User: The target is a peroxiredoxin from Halomicrobium.

Target sequence: MNKRRVGRNESIAFTLPDASVGGEECRSETLAREHERVLVVLLRSHYCPLSREIVQSLRDEYGAFASRSTAVVAVLPDTVERGAVWQRRYELPFSVLADPGESSDDDETASGSPSFGTFEPYARYLQSLPGGALFRTDGDELRLIETVGSDGRQSFPEVEALLSEIESHDRSETRQRAGPRADTYGHH

Starting nanobody, numbered sequentially along its chain: QVQLQESGGGLVQAGGSLRLSCAASGSISRIFAMGWYRQAPGKEREQVAGIYRGGATTYADSVKGRFTISRDNDTVYLQMNSLKPEDTAVYYCAAAVGPGPNGRPRSIYWGQGTQVTVSS

Modelled complex:
């Protein structure tokens, strides 16, 4: 089912190792202070073809996010070392965070997919990976605008669709106006 | 590890045009953005324009509509039209490499700068 414009306003806080910078910690508070929005992309696994395709598409279109003050952060349910291999292999201009689930070693689950740690509630909410969550910043907090993802009926949204959604939320921050200026974003 | 060579600066009358060029060489495969900064005497260096892999561009408000950044392979151009005396500055090419912490570049490489002087 297509999940558009879910204004949930739920916040998240995290501190996770950033494989792109040798495991130095990435803090949600710092992201919130330095960007207007954050797109978090939850990857299924290091061997998932769709996850590989998505990070390459985001790499190729990274400038469109960056020019709109939107940080892109990929999250891999794997080690820092695996994330670093990914960042190097695909030459990603954005961070890859390591968020492996507890080493309880139930990774022999029926799904065969690794579990997340901090982001496990989002992975379960999405029900299908890879998927993503778009946050707006509010002081030190990241507040959920909406989730995006593939279910059995749709793939991860095209970058242009994500950008259109970002532009829509930018205009809603002037929320006191009578209606949207739909013909002013991206087309005129 | 990245070398940047600017060219195209000079002296021009107000209302005139100049085109700056910046050629990147060395370890260029990890450059995800290039751009132009400027520094006028007694002022801080400021971003003028940027261009990302994939073609997205950014501009300082003071130059929108007058300046155009473009990229051809590893060379970036800044077309500067309708120049004003307040555009007088040393213009620096910059290249951003790799991810750094919190969405910032890991490294920024700079050219030596090229003088642009706009006489009234």
């Amino acid at each position: 089912m297509n999940k558009r414009r879910v204004g949930r306003n739920e916040s998240i806080a995290f501190t996770l190792p950033d494989a792109s910078v040798g495991g130095e910690e990435c803090r949600s508070e710092t992201l919130a202070r330095e960007h207007e929005r954050v797109l978090v992309v939850l990857l299924r696994s290091h061997y998932c073809p769709l996850s590989r395709e998505i990070v390459q598409s985001l790499r190729d279109e990274y400038g469109a996010f960056a020019s709109r003050s939107t940080a892109v952060v990929a999250v891999l349910p794997d080690t820092v070392e695996r994330g670093a291999v990914w960042q190097r292999r695909y030459e990603l201009p954005f961070s890859v965070l390591a968020d492996p689930g507890e080493s309880s070693d139930d990774d022999e689950t029926a799904s065969g997919s690794p579990s997340f740690g901090t982001f496990e509630p989002y992975a379960r909410y999405l029900q299908s990976l890879p998927g993503g969550a778009l946050f707006r910043t509010d002081g030190d907090e990241l507040r959920l605008i909406e989730t995006v993802g593939s279910d059995g009926r749709q793939s991860f949204p095209e970058v242009e669709a994500l950008l259109s959604e970002i532009e829509s939320h930018d205009r809603s921050e002037t929320r006191q106006r009578a209606g949207p200026r739909a013909d002013t974003y991206g087309h005129h | 590890q990245v070398q940047l060579q600017e060219s195209g600066g000079g002296l021009v009358q107000a209302g005139g045009s100049l085109r700056l060029s910046c050629a990147a060489s060395g370890s260029i495969s990890r450059i995800f953005a290039m751009g132009w900064y400027r520094q006028a005497p007694g002022k801080e260096r400021e971003q003028v324009a940027g261009i990302y892999r994939g073609g997205a561009t950014t501009y300082a408000d003071s130059v929108k509509g007058r300046f155009t950044i473009s990229r051809d392979n590893d060379t970036v151009y800044l077309q500067m039209n309708s120049l004003k005396p307040e555009d007088t500055a040393v213009y620096y090419c910059a290249a951003a490499v790799g991810p750094g912490p919190n969405g910032r570049p890991r490294s920024i490489y700079w050219g030596q700068g090229t003088q642009v002087t706009v006489s009234s």

Advisor: All structures and binding outcomes here are computed predictions, not measurements.

User: What do G100R and N102T do to the starting design?

Advisor: They make it a far poorer predicted binder. In the nanobody's CDR3, Gly100 grazes the target's Asp18, Val21 and Ser95, while Asn102 rests against Thr30 and makes a backbone hydrogen bond to His35. The variant cannot be placed reliably on the target. Arginine may crowd the loop, or branched threonine may distort it, but the pair does not separate these possibilities.

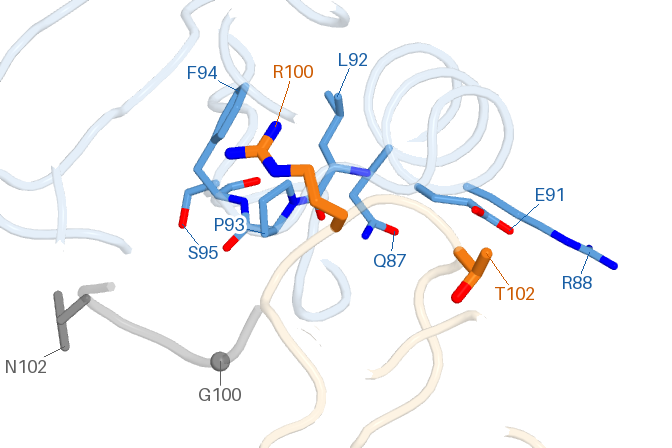
G100R and N102T overlaid on the earlier pose near target Gln87, Pro93 and Ser95, with old side chains gray, new ones orange and target residues blue. Each close-up shows one of several predicted models, with close polar atoms joined by dashes; the text counts only contacts that most of the models share.

User: What about Y52L with P99L?

Advisor: This is a much poorer predicted binder than the start. Tyr52 in CDR2 lies against the target's Gly63 and Ala66, and Pro99 in CDR3 nestles among Ser20, Gln87, Pro93 and Phe94. No dependable binding arrangement emerges with the leucines. Leucine keeps a hydrophobic surface, but lacks both tyrosine's flat ring and proline's hold on the backbone.

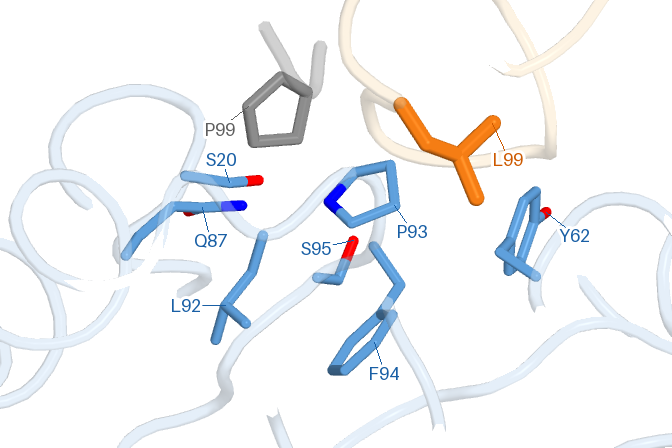
P99L beside target Ser20, Gln87, Pro93 and Phe94.

User: And R53I with N102H?

Advisor: The result is a far better predicted binder. Arg53 in CDR2 puts a positive charge close to the target's Arg59, whereas isoleucine settles against that residue without repulsion. His102 keeps asparagine's contact with Thr30 and backbone hydrogen bond to His35. It also reaches Cys26, Arg27 and Leu31, and hydrogen-bonds to the Arg27 backbone. Both charge relief and a fuller fit plausibly help, though their shares are unknown. This becomes the working design.

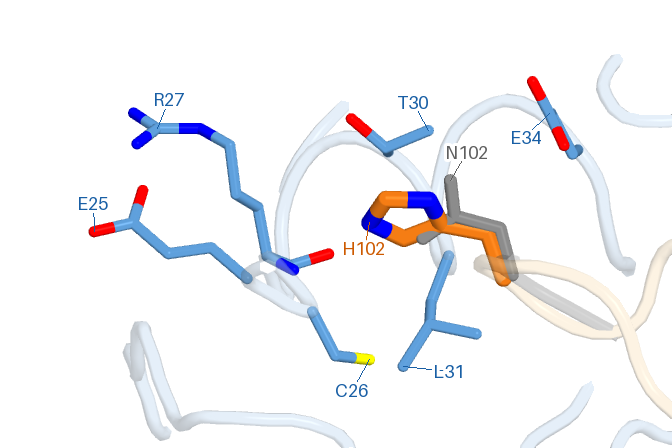
N102H among target Cys26, Arg27, Thr30 and Leu31.

User: How does the working design take G54F and P99R?

Advisor: It becomes a far poorer predicted binder. Gly54 in CDR2 only brushes the target's Asp60, and Pro99 sits in the largely nonpolar patch around Pro93 and Phe94. The variant's position is uncertain, but bulk in place of glycine or charge in that patch could be responsible.

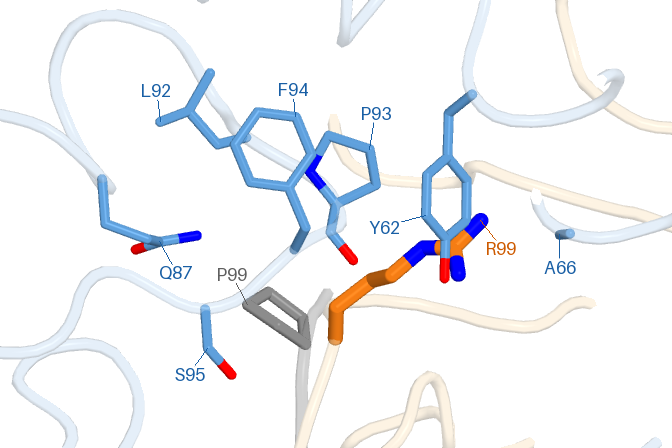
P99R overlaid on the earlier pose near target Gln87, Pro93 and Phe94.

User: What happens with S29D and G54T?

Advisor: A much poorer predicted binder comes out, with no trustworthy placement. Ser29 in CDR1 lies at the edge of the target's Glu91, so aspartate could bring like charges together. Threonine, meanwhile, restricts the backbone where Gly54 approaches Asp60. Either could matter.

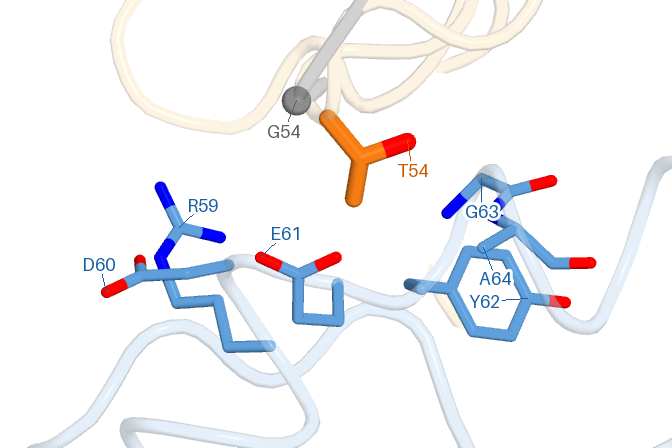
G54T overlaid on the earlier pose near target Arg59, Asp60 and Glu61.

User: How do R104S and R106W fare?

Advisor: Together they give a far poorer predicted binder. In CDR3, Arg104 forms a salt bridge with the target's Glu34, and Arg106 hydrogen-bonds to the backbone of Ser20. Serine cannot supply the charge, and tryptophan lacks arginine's flexible reach. Those losses may explain why the model finds no convincing complex.

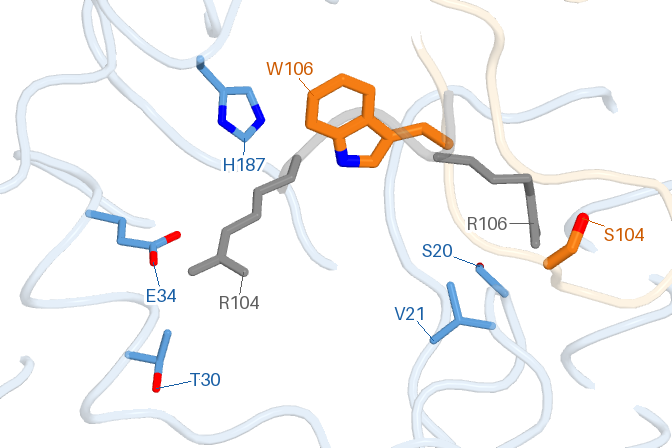
R104S and R106W overlaid on the earlier pose near target Ser20 and Glu34.

User: What about I53Q and H102E?

Advisor: The variant is a much poorer predicted binder than the working design, and its placement is unresolved. Glutamine makes the binder's contact with target Arg59 more polar. Glutamate replaces the ring lying against Cys26, Arg27, Thr30 and Leu31, and ordinarily cannot donate a hydrogen bond as histidine can. Neither mutation can be blamed individually.

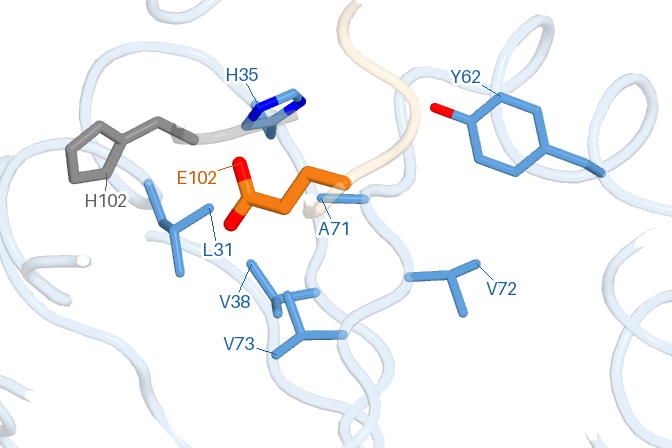
H102E overlaid on the earlier pose near target Leu31, His35 and Tyr62.

User: And I53M with G103A?

Advisor: These yield a far poorer predicted binder. Ile53 leans on the target's Arg59, while Gly103 in CDR3 skims His35 and Tyr62. Both mutations are chemically modest, yet no reliable complex is predicted. The contacts do not say why, although even a methyl group can disturb a turn built around glycine.

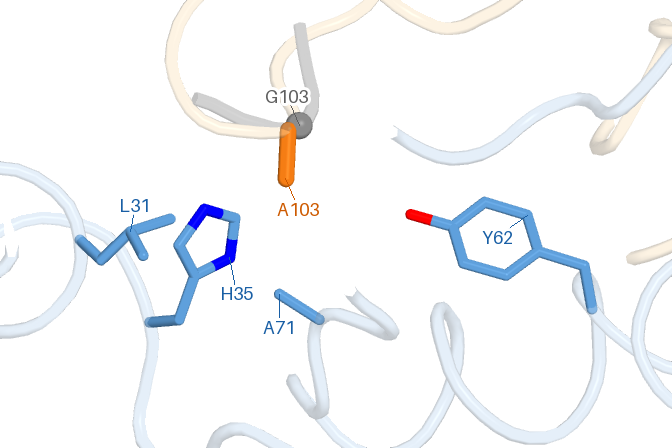
G103A near target Leu31, His35 and Tyr62.

User: What does H102L do alone?

Advisor: It makes a far poorer predicted binder, which the model cannot position with confidence. Leucine is roughly histidine's size, but its side chain cannot hydrogen-bond to the backbone of the target's Arg27. Filling the space beside Thr30 and Leu31 is apparently not enough, and histidine's flat shape or polarity probably matters.

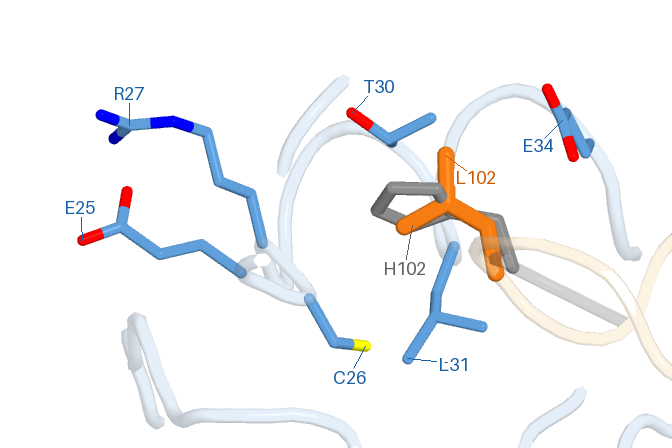
H102L beside target Cys26, Arg27, Thr30 and Leu31.

User: How about P99I with R104S?

Advisor: That pair is a much poorer predicted binder, with no settled arrangement on the target. It removes both the proline next to target Pro93 and Phe94 and the salt bridge to Glu34. Leucine, arginine and isoleucine at binder position 99 all accompany large predicted losses, suggesting proline's shape matters, though each comes with a second mutation.

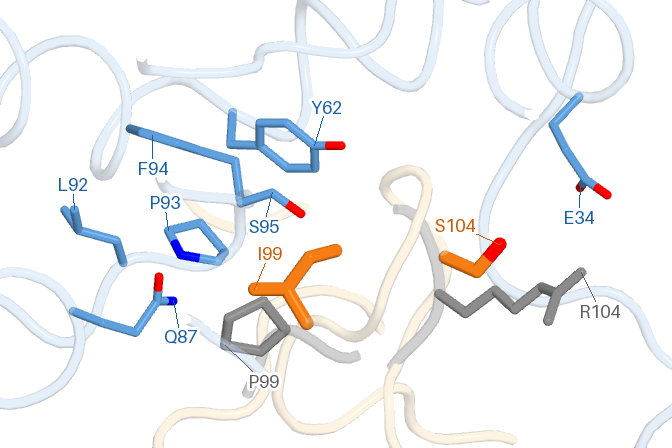
P99I and R104S near target Glu34, Pro93 and Phe94.

User: What comes of S29D and P105V?

Advisor: A far poorer predicted binder results. Asp29 only grazes the target's Glu91, as serine does. Pro105 in CDR3 has no consistent target contact, whereas valine meets Arg181 and forms a backbone-to-backbone hydrogen bond with Asp183, near the target's C-terminus. The binder shifts and its Ile108 reaches Ala182, but Thr58 loses target Ser67 and Pro99 loses Gln87. The new contacts seem not to repay the disturbance to the main site.

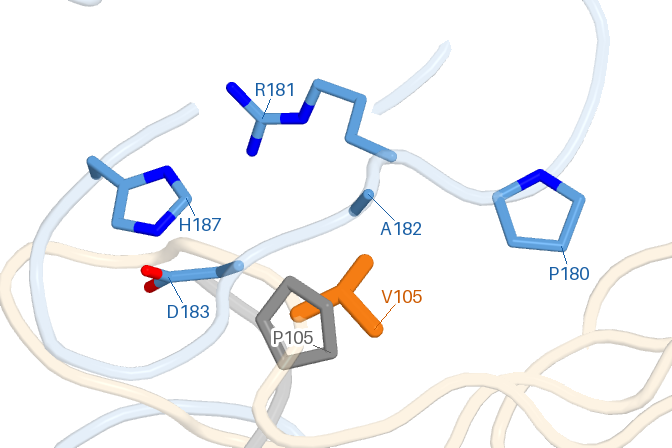
P105V near target Arg181, Ala182 and Asp183.

User: What does Y52S do?

Advisor: It gives a better predicted binder. Tyr52 lies across the target's Gly63, Ala66 and Ser67. Serine instead tucks against Glu61 and Gly63, hydrogen-bonding to Glu61 and the Asp60 backbone. As the binder shifts, its Ile53 and Gly54 gain backbone-to-backbone hydrogen bonds with Asp60, and its Phe32 reaches Gly63. Binder Ala56 gives up its contact with Gly63, and Arg106 its bond to Ser20.

The small, polar side chain probably lets CDR2 come close enough for these hydrogen bonds. Y52S joins R53I and N102H in the working design.

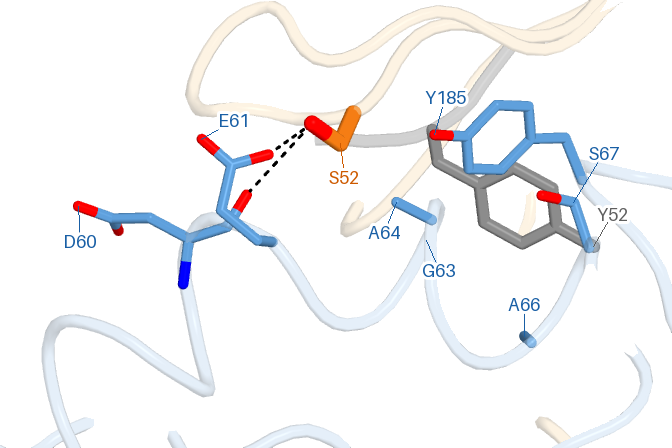
Y52S beside target Asp60, Glu61 and Gly63.

User: What about G103R?

Advisor: It turns the working design into a far poorer predicted binder. Gly103 now makes a backbone hydrogen bond to the target's Tyr62, and the arginine variant has no credible placement. Together with the earlier trial containing alanine, this suggests that the turn needs glycine's flexibility or has little room for a side chain.

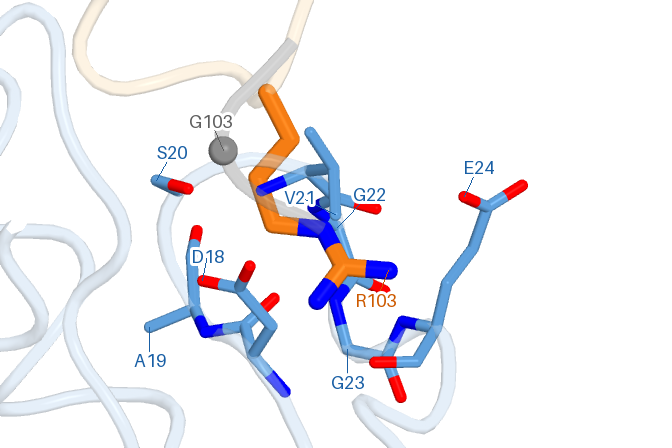
G103R overlaid on the earlier pose near target Asp18, Ser20 and Val21.

User: And I51V?

Advisor: It is about as good a predicted binder as the working design. Neither isoleucine nor valine at this CDR2 position touches the target consistently. The binder shifts and its Ile108 meets target Tyr185, with no evident benefit. Ile51 stays.

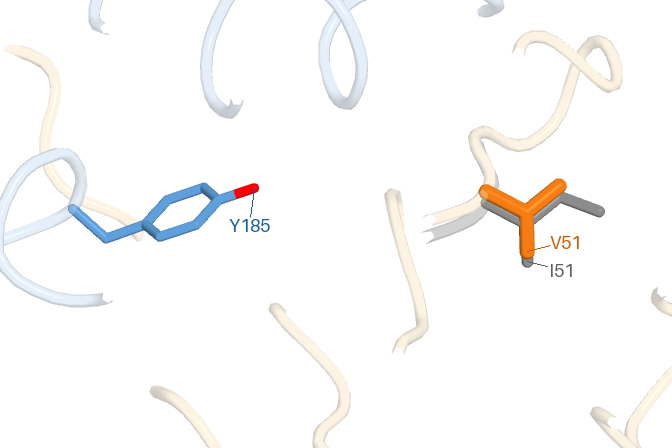
I51V with target Tyr185.

User: How does G54R fare?

Advisor: It is a far poorer predicted binder. Arginine keeps glycine's backbone hydrogen bond with the target's Asp60, adds a salt bridge to it, and lies against Asp60 and Glu61, while the binder shifts. These favorable-looking contacts do not explain the loss. Since the variants carrying phenylalanine or threonine here also fare badly, the loop may depend on a backbone shape that glycine adopts most easily.

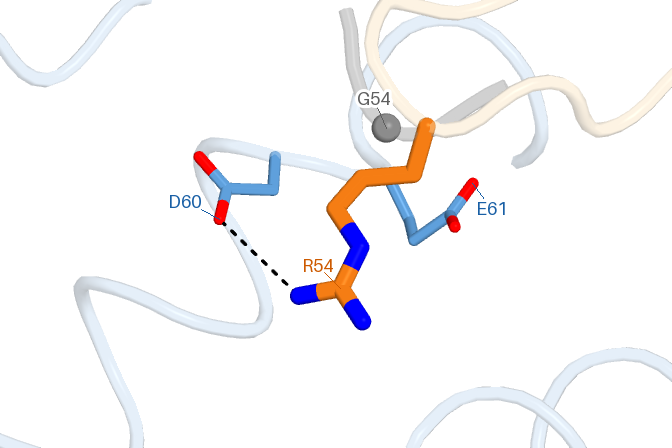
G54R beside target Asp60 and Glu61.

User: Which design is best overall?

Advisor: The working design, with Y52S, R53I and N102H. It is a far better predicted binder than the start, and its interface is modelled with confidence.

Final sequence: QVQLQESGGGLVQAGGSLRLSCAASGSISRIFAMGWYRQAPGKEREQVAGISIGGATTYADSVKGRFTISRDNDTVYLQMNSLKPEDTAVYYCAAAVGPGPHGRPRSIYWGQGTQVTVSS

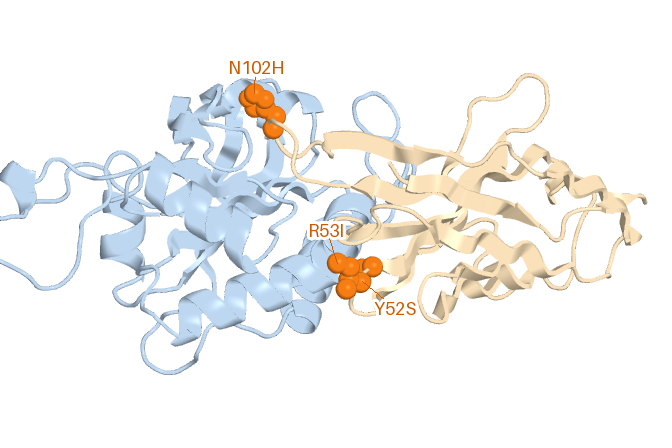
The whole final complex, with the target pale blue, the binder pale orange and side chains that differ from the start as orange spheres.

User: What does this target want from a binder?

Advisor: The predictions favor a close, hydrogen-bonded fit of CDR2 along the target's Asp60 and Glu61: small, polar serine at binder position 52, uncharged isoleucine at 53 and glycine at 54. In CDR3, they favor histidine at 102, against the target's Cys26, Arg27, Thr30 and Leu31, and glycine at 103, beside Tyr62. Binder Pro99 against target Pro93 and binder Arg104 paired with Glu34 also look worth keeping, though neither is tested alone.

Other modelled contacts include binder Phe32 against target Tyr62, Gly63 and Pro93, binder Thr58 with Ser67 and Arg68, and the framework's Tyr37 and Gln47 against target His187.

The predictions argue against positive charge facing the target's Arg59, side chains at binder positions 54 and 103, and a purely hydrophobic substitute for His102. An added salt bridge or contact with the target's tail is no reason by itself to expect tighter binding.